An isoleucine flanked by glutamates marks a helical stretch of the target, an EthD domain-containing protein from Rhodobacterales. Variants of a nanobody against this protein were compared in turn with the baseline, meaning the best design so far. All structures and effects on binding described here came from computational prediction, not from laboratory measurement.

Target sequence: MAIARVSSFDFTTPESMRNALQRYKEEREIIFPHLELSMCVNTGPASFVDIAVYPDQDAADSNKEARQKFHDDVFGSSLKDEFYYEGDIDYFYQSETFKKLAL

Starting nanobody sequence: EVQLVESGGGLVQPGRSLTLSCAASGFLVEDANLGWYRQAPGKQRELVAAIGLGELRYADSVKGRFTISRDNAKNSIYLQMNSLRPEDTALYYCAAYDLKDANVYWGQGTQVTVSS

Modelled complex:
């Protein structure tokens, strides 16, 4: 069963959030093995949410140590707060025009 | 000091092949996730292929044409690029992530140009 991990990040400043988001967007595929999908959603001037999809719970669990180390060392003291939820994906819909979106 | 040095880029005609090499120093490639990224002018950098930590992954646009490989004895990774197309034209970067170090390390890049 595919797993979604929804992570919320609050940063000390808008600039620290932009820098962290840039690093995350550029490097996540190599840091987080088995990642199938990621969406980074801007939720405020200094915050974003990431929705990540993995093929199963073992895949989602396999990167938790790397994830925590990345947050501690790369985000560091600029990260004011973080938390996440994860669970099975019970429903997924993608329209025929999804890939035409301006992303 | 961690270093990644790419080589093997060049100008080639469509349909031809190139092999890119990335020599690593300062860490062991068998202990890391490594990959090839590419960036065309005016576009975002994108992952092309990745190897390590039980994963072998390719971008959809290169599946069946490109092969990433690792040689632990030479502490290097390679990208075999077959059936090259003009849209493969980009600056190709080697990248590495070692769990012992929080940083992703980047090479300076090697240019691949596919043109008639």

The G52V variant, altered in the binder's CDR2 loop, looked like a large improvement in predicted binding. The starting design could not be placed reliably on the target, whereas the variant settled with its new valine against target P33. Glycine has no side chain to offer a proline ring, so a small hydrophobic group plausibly supplied the missing fit, and may also have stiffened the loop. G52V became the baseline.

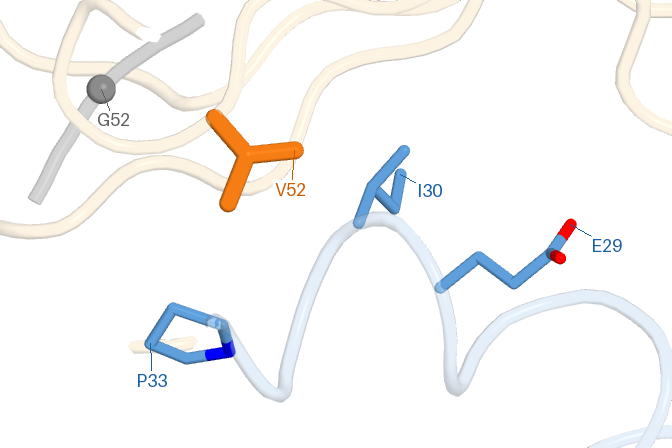
G52V beside target E29, I30 and P33, with the old side chain in gray, the new one in orange and target residues in blue. Throughout, dashed lines are the polar contacts of just the one model drawn; the text follows the consensus of the predictions, so the two can differ.

For R57W, also in CDR2, the computed consequence was a heavy loss. The arginine had only grazed target P33, H34 and L35, yet with tryptophan no dependable binding mode remained. A rigid, uncharged ring was probably a poor substitute for a flexible, positive side chain beside this acidic site.

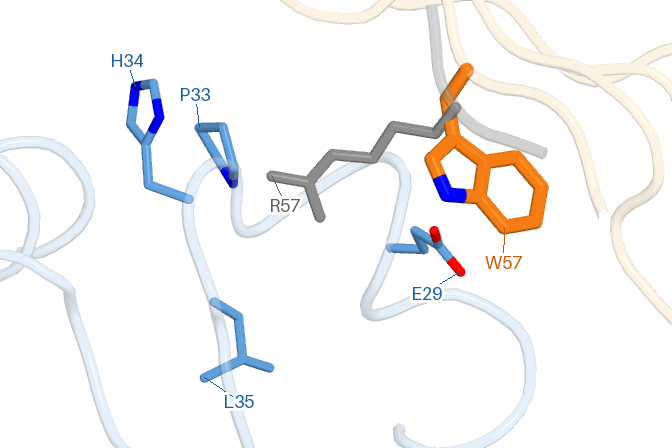
R57W with target E29, P33, H34 and L35.

V104K in CDR3 was predicted to give a far poorer binder than the baseline. The valine had rested against target E27 and I31, and with lysine the nanobody lost its defined placement. Although lysine might seem a natural partner for glutamate, the position apparently needed a compact side chain more than a complementary charge.

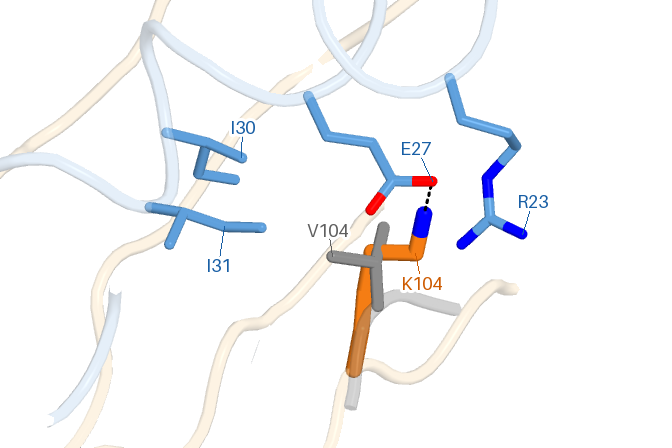
V104K with target R23, E27, I30 and I31.

E55T in CDR2 appeared inconsequential for modelled binding. Neither glutamate nor threonine made a persistent contact with the target, which probably explains why removing the charge mattered so little. The baseline kept E55.

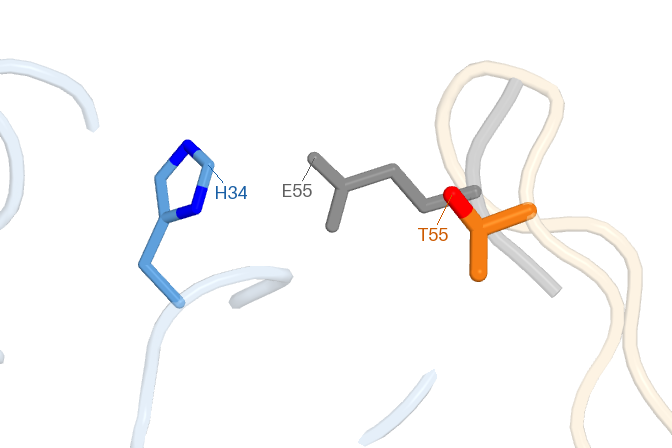
E55T with target H34.

The L34P+G35A+A50S variant, spanning CDR1 and CDR2, came out about even in the prediction. Binder positions 35 and 50 brushed target I30 both before and after, while proline at 34 gave up the leucine's light touch on that residue. Elsewhere, binder R57 gained a hydrogen bond to the backbone of target P33, and binder N33 ceased to pack against I30. These shifts may have cancelled, and the substitutions were not carried forward.

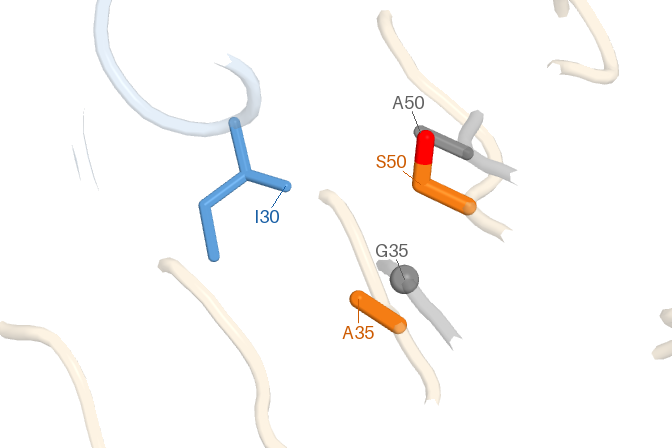
A50S and G35A with target I30.

Combining a CDR1 change with two in CDR3, G35L+A102I+V104I brought a large predicted loss. In the baseline, binder G35 skimmed target I30, A102 lay against target K69, and V104 met target E27 and I31. The variant had no convincing bound arrangement. Every substitution added bulk, so crowding is a reasonable inference, but none could be blamed individually.

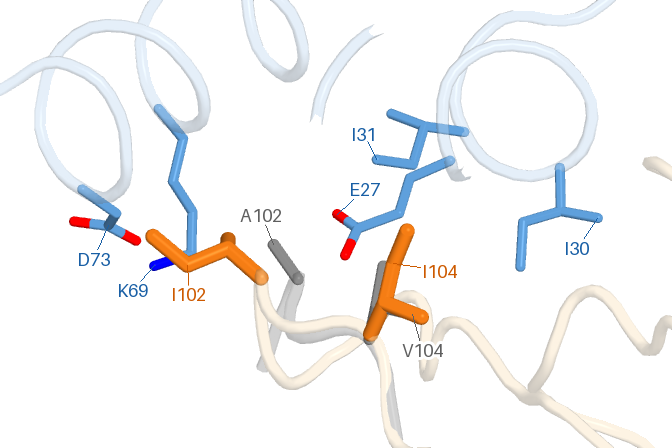
A102I and V104I superimposed on the baseline pose, with target E27, I30, I31, K69 and D73.

With Y97F in CDR3, the nanobody was expected to bind far less well. The tyrosine had packed against target I30 and I31, and removing only its hydroxyl left the complex without a reliable pose. The contacts did not explain this, since phenylalanine keeps the ring and no hydrogen bond from the hydroxyl to the target was evident.

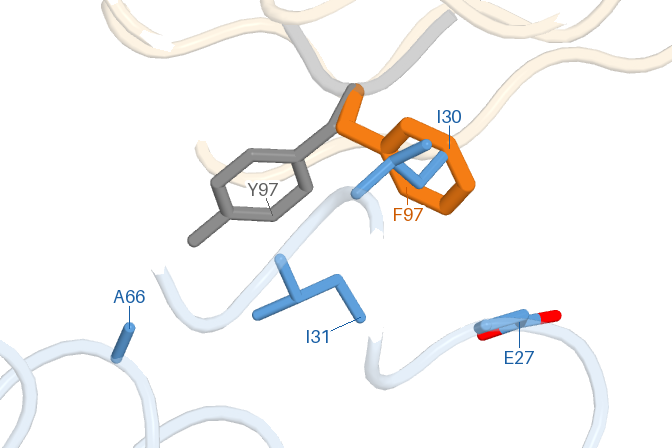
Y97F superimposed on the baseline pose, with target E27, I30, I31 and A66.

Y97S appeared strongly detrimental to predicted binding. Serine still met target I30 but no longer reached I31, and binder V104 lost its contact with I31 too. Taken with the phenylalanine result, this suggested that neither a ring nor a hydroxyl sufficed alone.

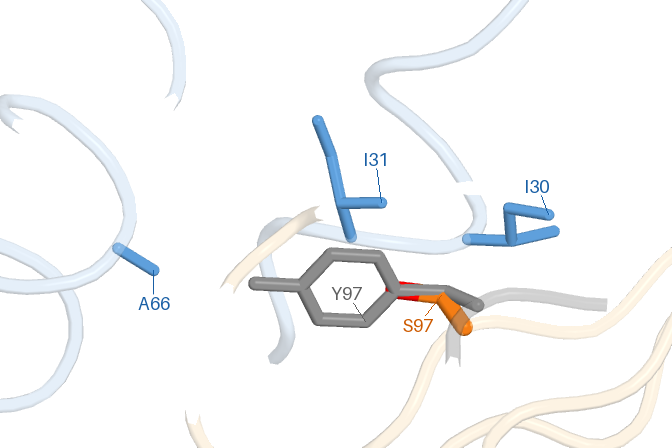
Y97S with target I30, I31 and A66.

The CDR3 variant D101T+A102L+V104T looked like a step forward in computed binding. Binder position 101 stayed in glancing contact with target K69. Leucine at 102 kept the alanine's contact with K69 and extended to target E65, residues whose methylene groups can support a hydrophobic neighbor. Threonine at 104 gave up target I31 but stayed against target E27 and formed a hydrogen bond to it, as suits a side chain shaped like valine but bearing a hydroxyl. Binder R57 also gained a hydrogen bond to the backbone of target P33. Any of these changes could have contributed, and all three substitutions joined G52V in the new baseline.

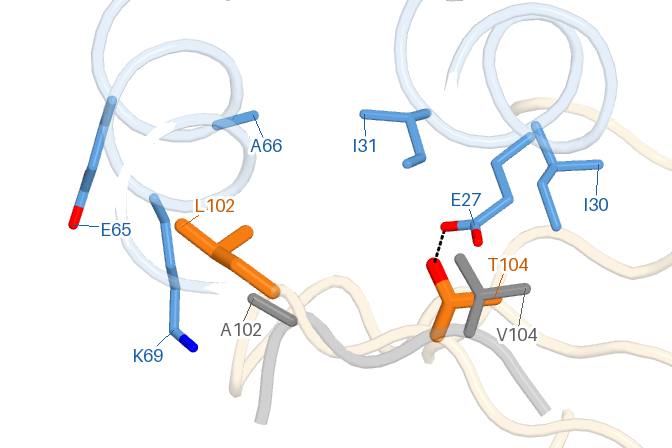
V104T and A102L with target E27, I30, I31, E65, A66 and K69.

The modelled effect of R57L on complex formation was a loss. In the new baseline, the arginine lay along target E29, formed a salt bridge with it and donated a hydrogen bond to the backbone of target P33. Leucine can make neither polar interaction and held no lasting contact at all, which probably accounted for the decline.

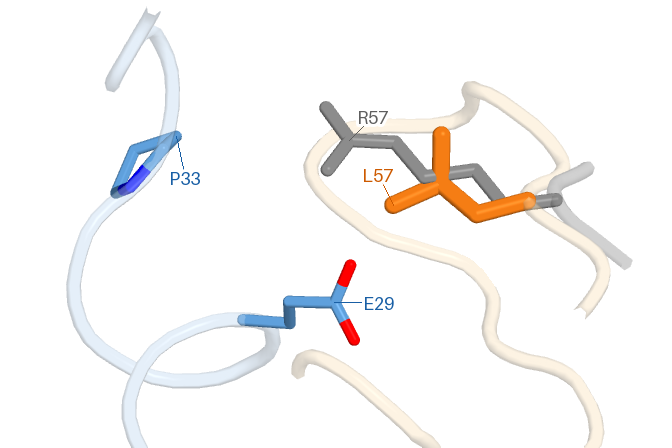
R57L with target E29 and P33.

D98N+L102F+N103D in CDR3 was predicted to be a poorer binder than the baseline. Position 98 made no consistent target contact in either form. Phenylalanine at 102 added target A66 to the contacts with E65 and K69. Aspartate at 103 replaced the asparagine's hydrogen bond to K69 with a salt bridge, but also brought a negative charge close to target D73. That repulsion may have outweighed the added contacts, although the substitutions were not tested separately.

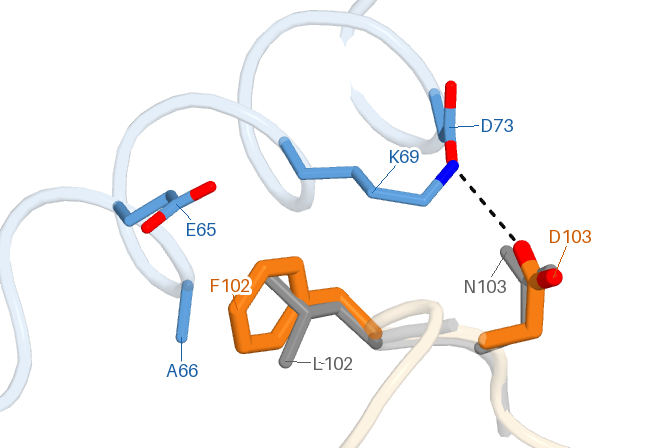
L102F and N103D with target E65, A66, K69 and D73.

R57N+L102W+N103Q appeared severely damaging to computed binding. Tryptophan at 102 covered target E65, A66 and K69, while glutamine at 103 formed a hydrogen bond to target D73 instead of K69. Asparagine at 57 retained none of the arginine's interactions, and target I30 gained contact with binder Y37 while losing it with binder V52. Given the R57L result, removing the arginine probably contributed, but the shares of the other substitutions remained unknown.

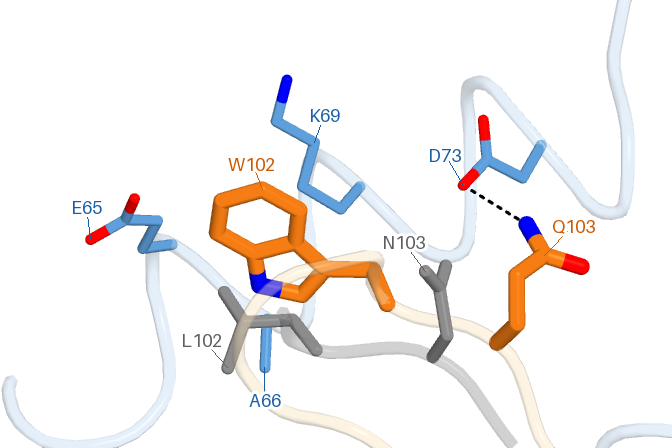
L102W and N103Q with target E65, A66, K69 and D73.

The V52W+R57Y+Y97W variant was a long step backward in the prediction, with no trustworthy placement on the target. It replaced the valine that sat against target I30 and P33, the arginine paired with target E29, and the tyrosine covering target I30 and I31. The new aromatic side chains may have overfilled the center of the interface, and the charge needed for the salt bridge was gone as well.

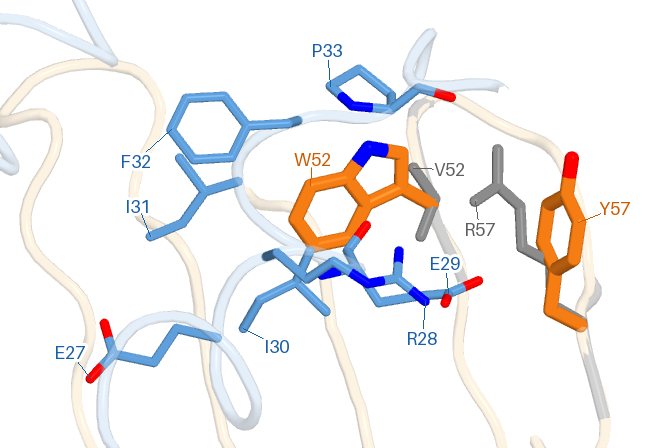
V52W and R57Y superimposed on the baseline pose, with target residues E27 through P33.

For L28D+L34V+L99K, in CDR1 and CDR3, the predicted result was weaker binding. Binder positions 28 and 99 had no stable target contact before or after, and position 34 kept its faint touch on target I30. However, the salt bridge between binder R57 and target E29 disappeared. An indirect shift in loop shape or orientation is possible, since the contacts of the substituted residues offered no explanation.

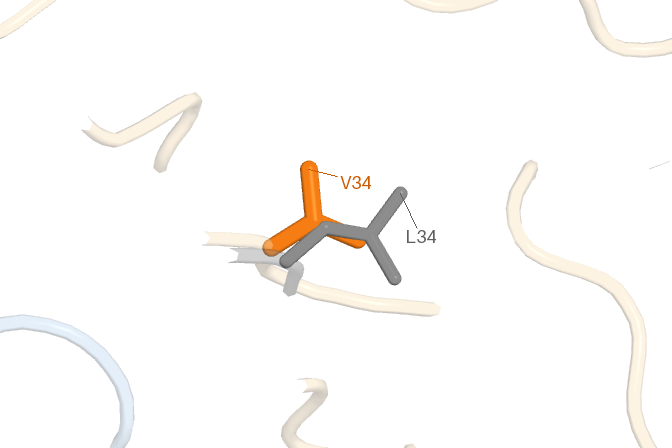
L34V, with no target residue near enough to be drawn.

V52A in the binder was expected to bind much more weakly than the baseline. Valine had spanned target I30 and P33, whereas alanine left the bound position uncertain, as glycine had at the start. A lone methyl group was presumably too small to fill this space.

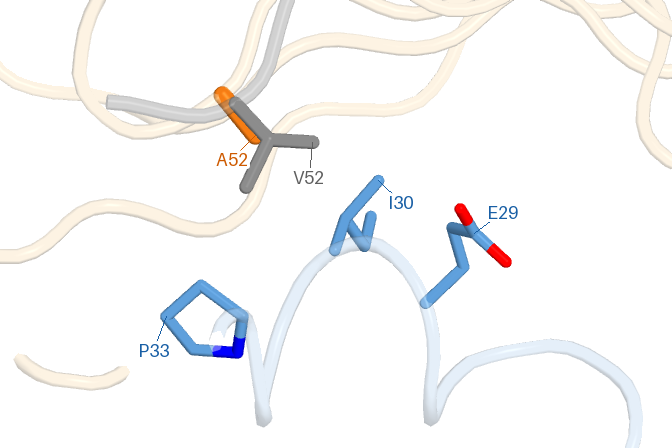
V52A superimposed on the baseline pose, with target E29, I30 and P33.

T104Q appeared highly unfavorable for modelled binding. Glutamine stayed against target E27 and reached target I30, but the threonine's hydrogen bond to E27 was lost. Valine had served here without that bond, while lysine had fared badly, so the likelier common problem was a long, flexible side chain in a place suited to a short, branched one.

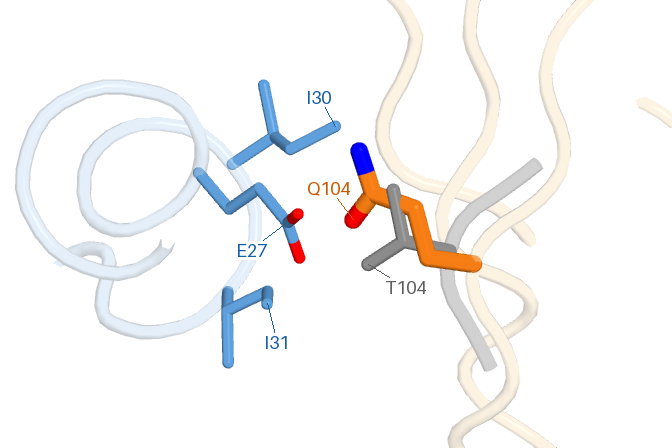
T104Q with target E27, I30 and I31.

The best design overall was G52V+D101T+A102L+V104T. It was predicted to bind far better than the starting nanobody, although its interface was modelled with only moderate confidence.

Final nanobody sequence: EVQLVESGGGLVQPGRSLTLSCAASGFLVEDANLGWYRQAPGKQRELVAAIVLGELRYADSVKGRFTISRDNAKNSIYLQMNSLRPEDTALYYCAAYDLKTLNTYWGQGTQVTVSS

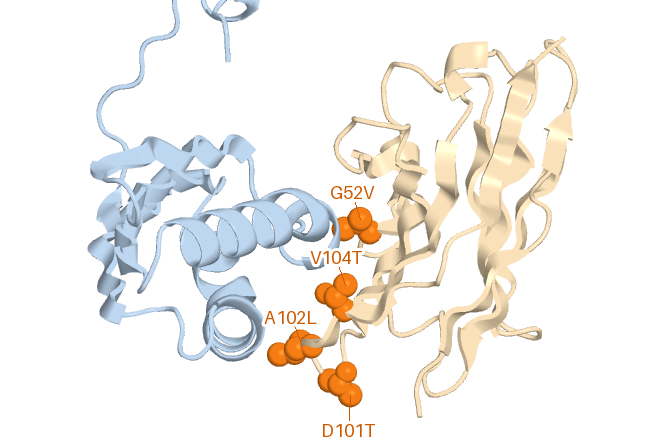
The whole final complex, with the target in pale blue, the binder in pale orange and side chains that differ from the start as orange spheres.

The predictions favored a binder that covered the target's hydrophobic I30, I31 and P33 with closely fitted side chains, notably valine at binder position 52 and tyrosine, with both ring and hydroxyl, at 97. Around this patch they favored polar partners for the target's glutamates: arginine at 57 for E29 and the nearby P33 backbone, and a short, branched residue at 104 for E27, with threonine able to add a hydrogen bond. Toward target E65 and K69, the preferred combination held leucine at 102 and a neutral asparagine at 103, though neither position was varied alone. Other contacts in the final model were never tested by substitution: binder N33 on target I30, binder L53 on target P33, framework Y37 and R45 on target E26, and framework L47 on target E29.

The predictions disfavored shrinking binder V52, replacing R57 or Y97, and placing a long side chain at 104. Less certainly, because the evidence came from combined substitutions, they also disfavored extra bulk around the hydrophobic patch, aromatic residues at 102, and a negative charge at 103 beside target D73.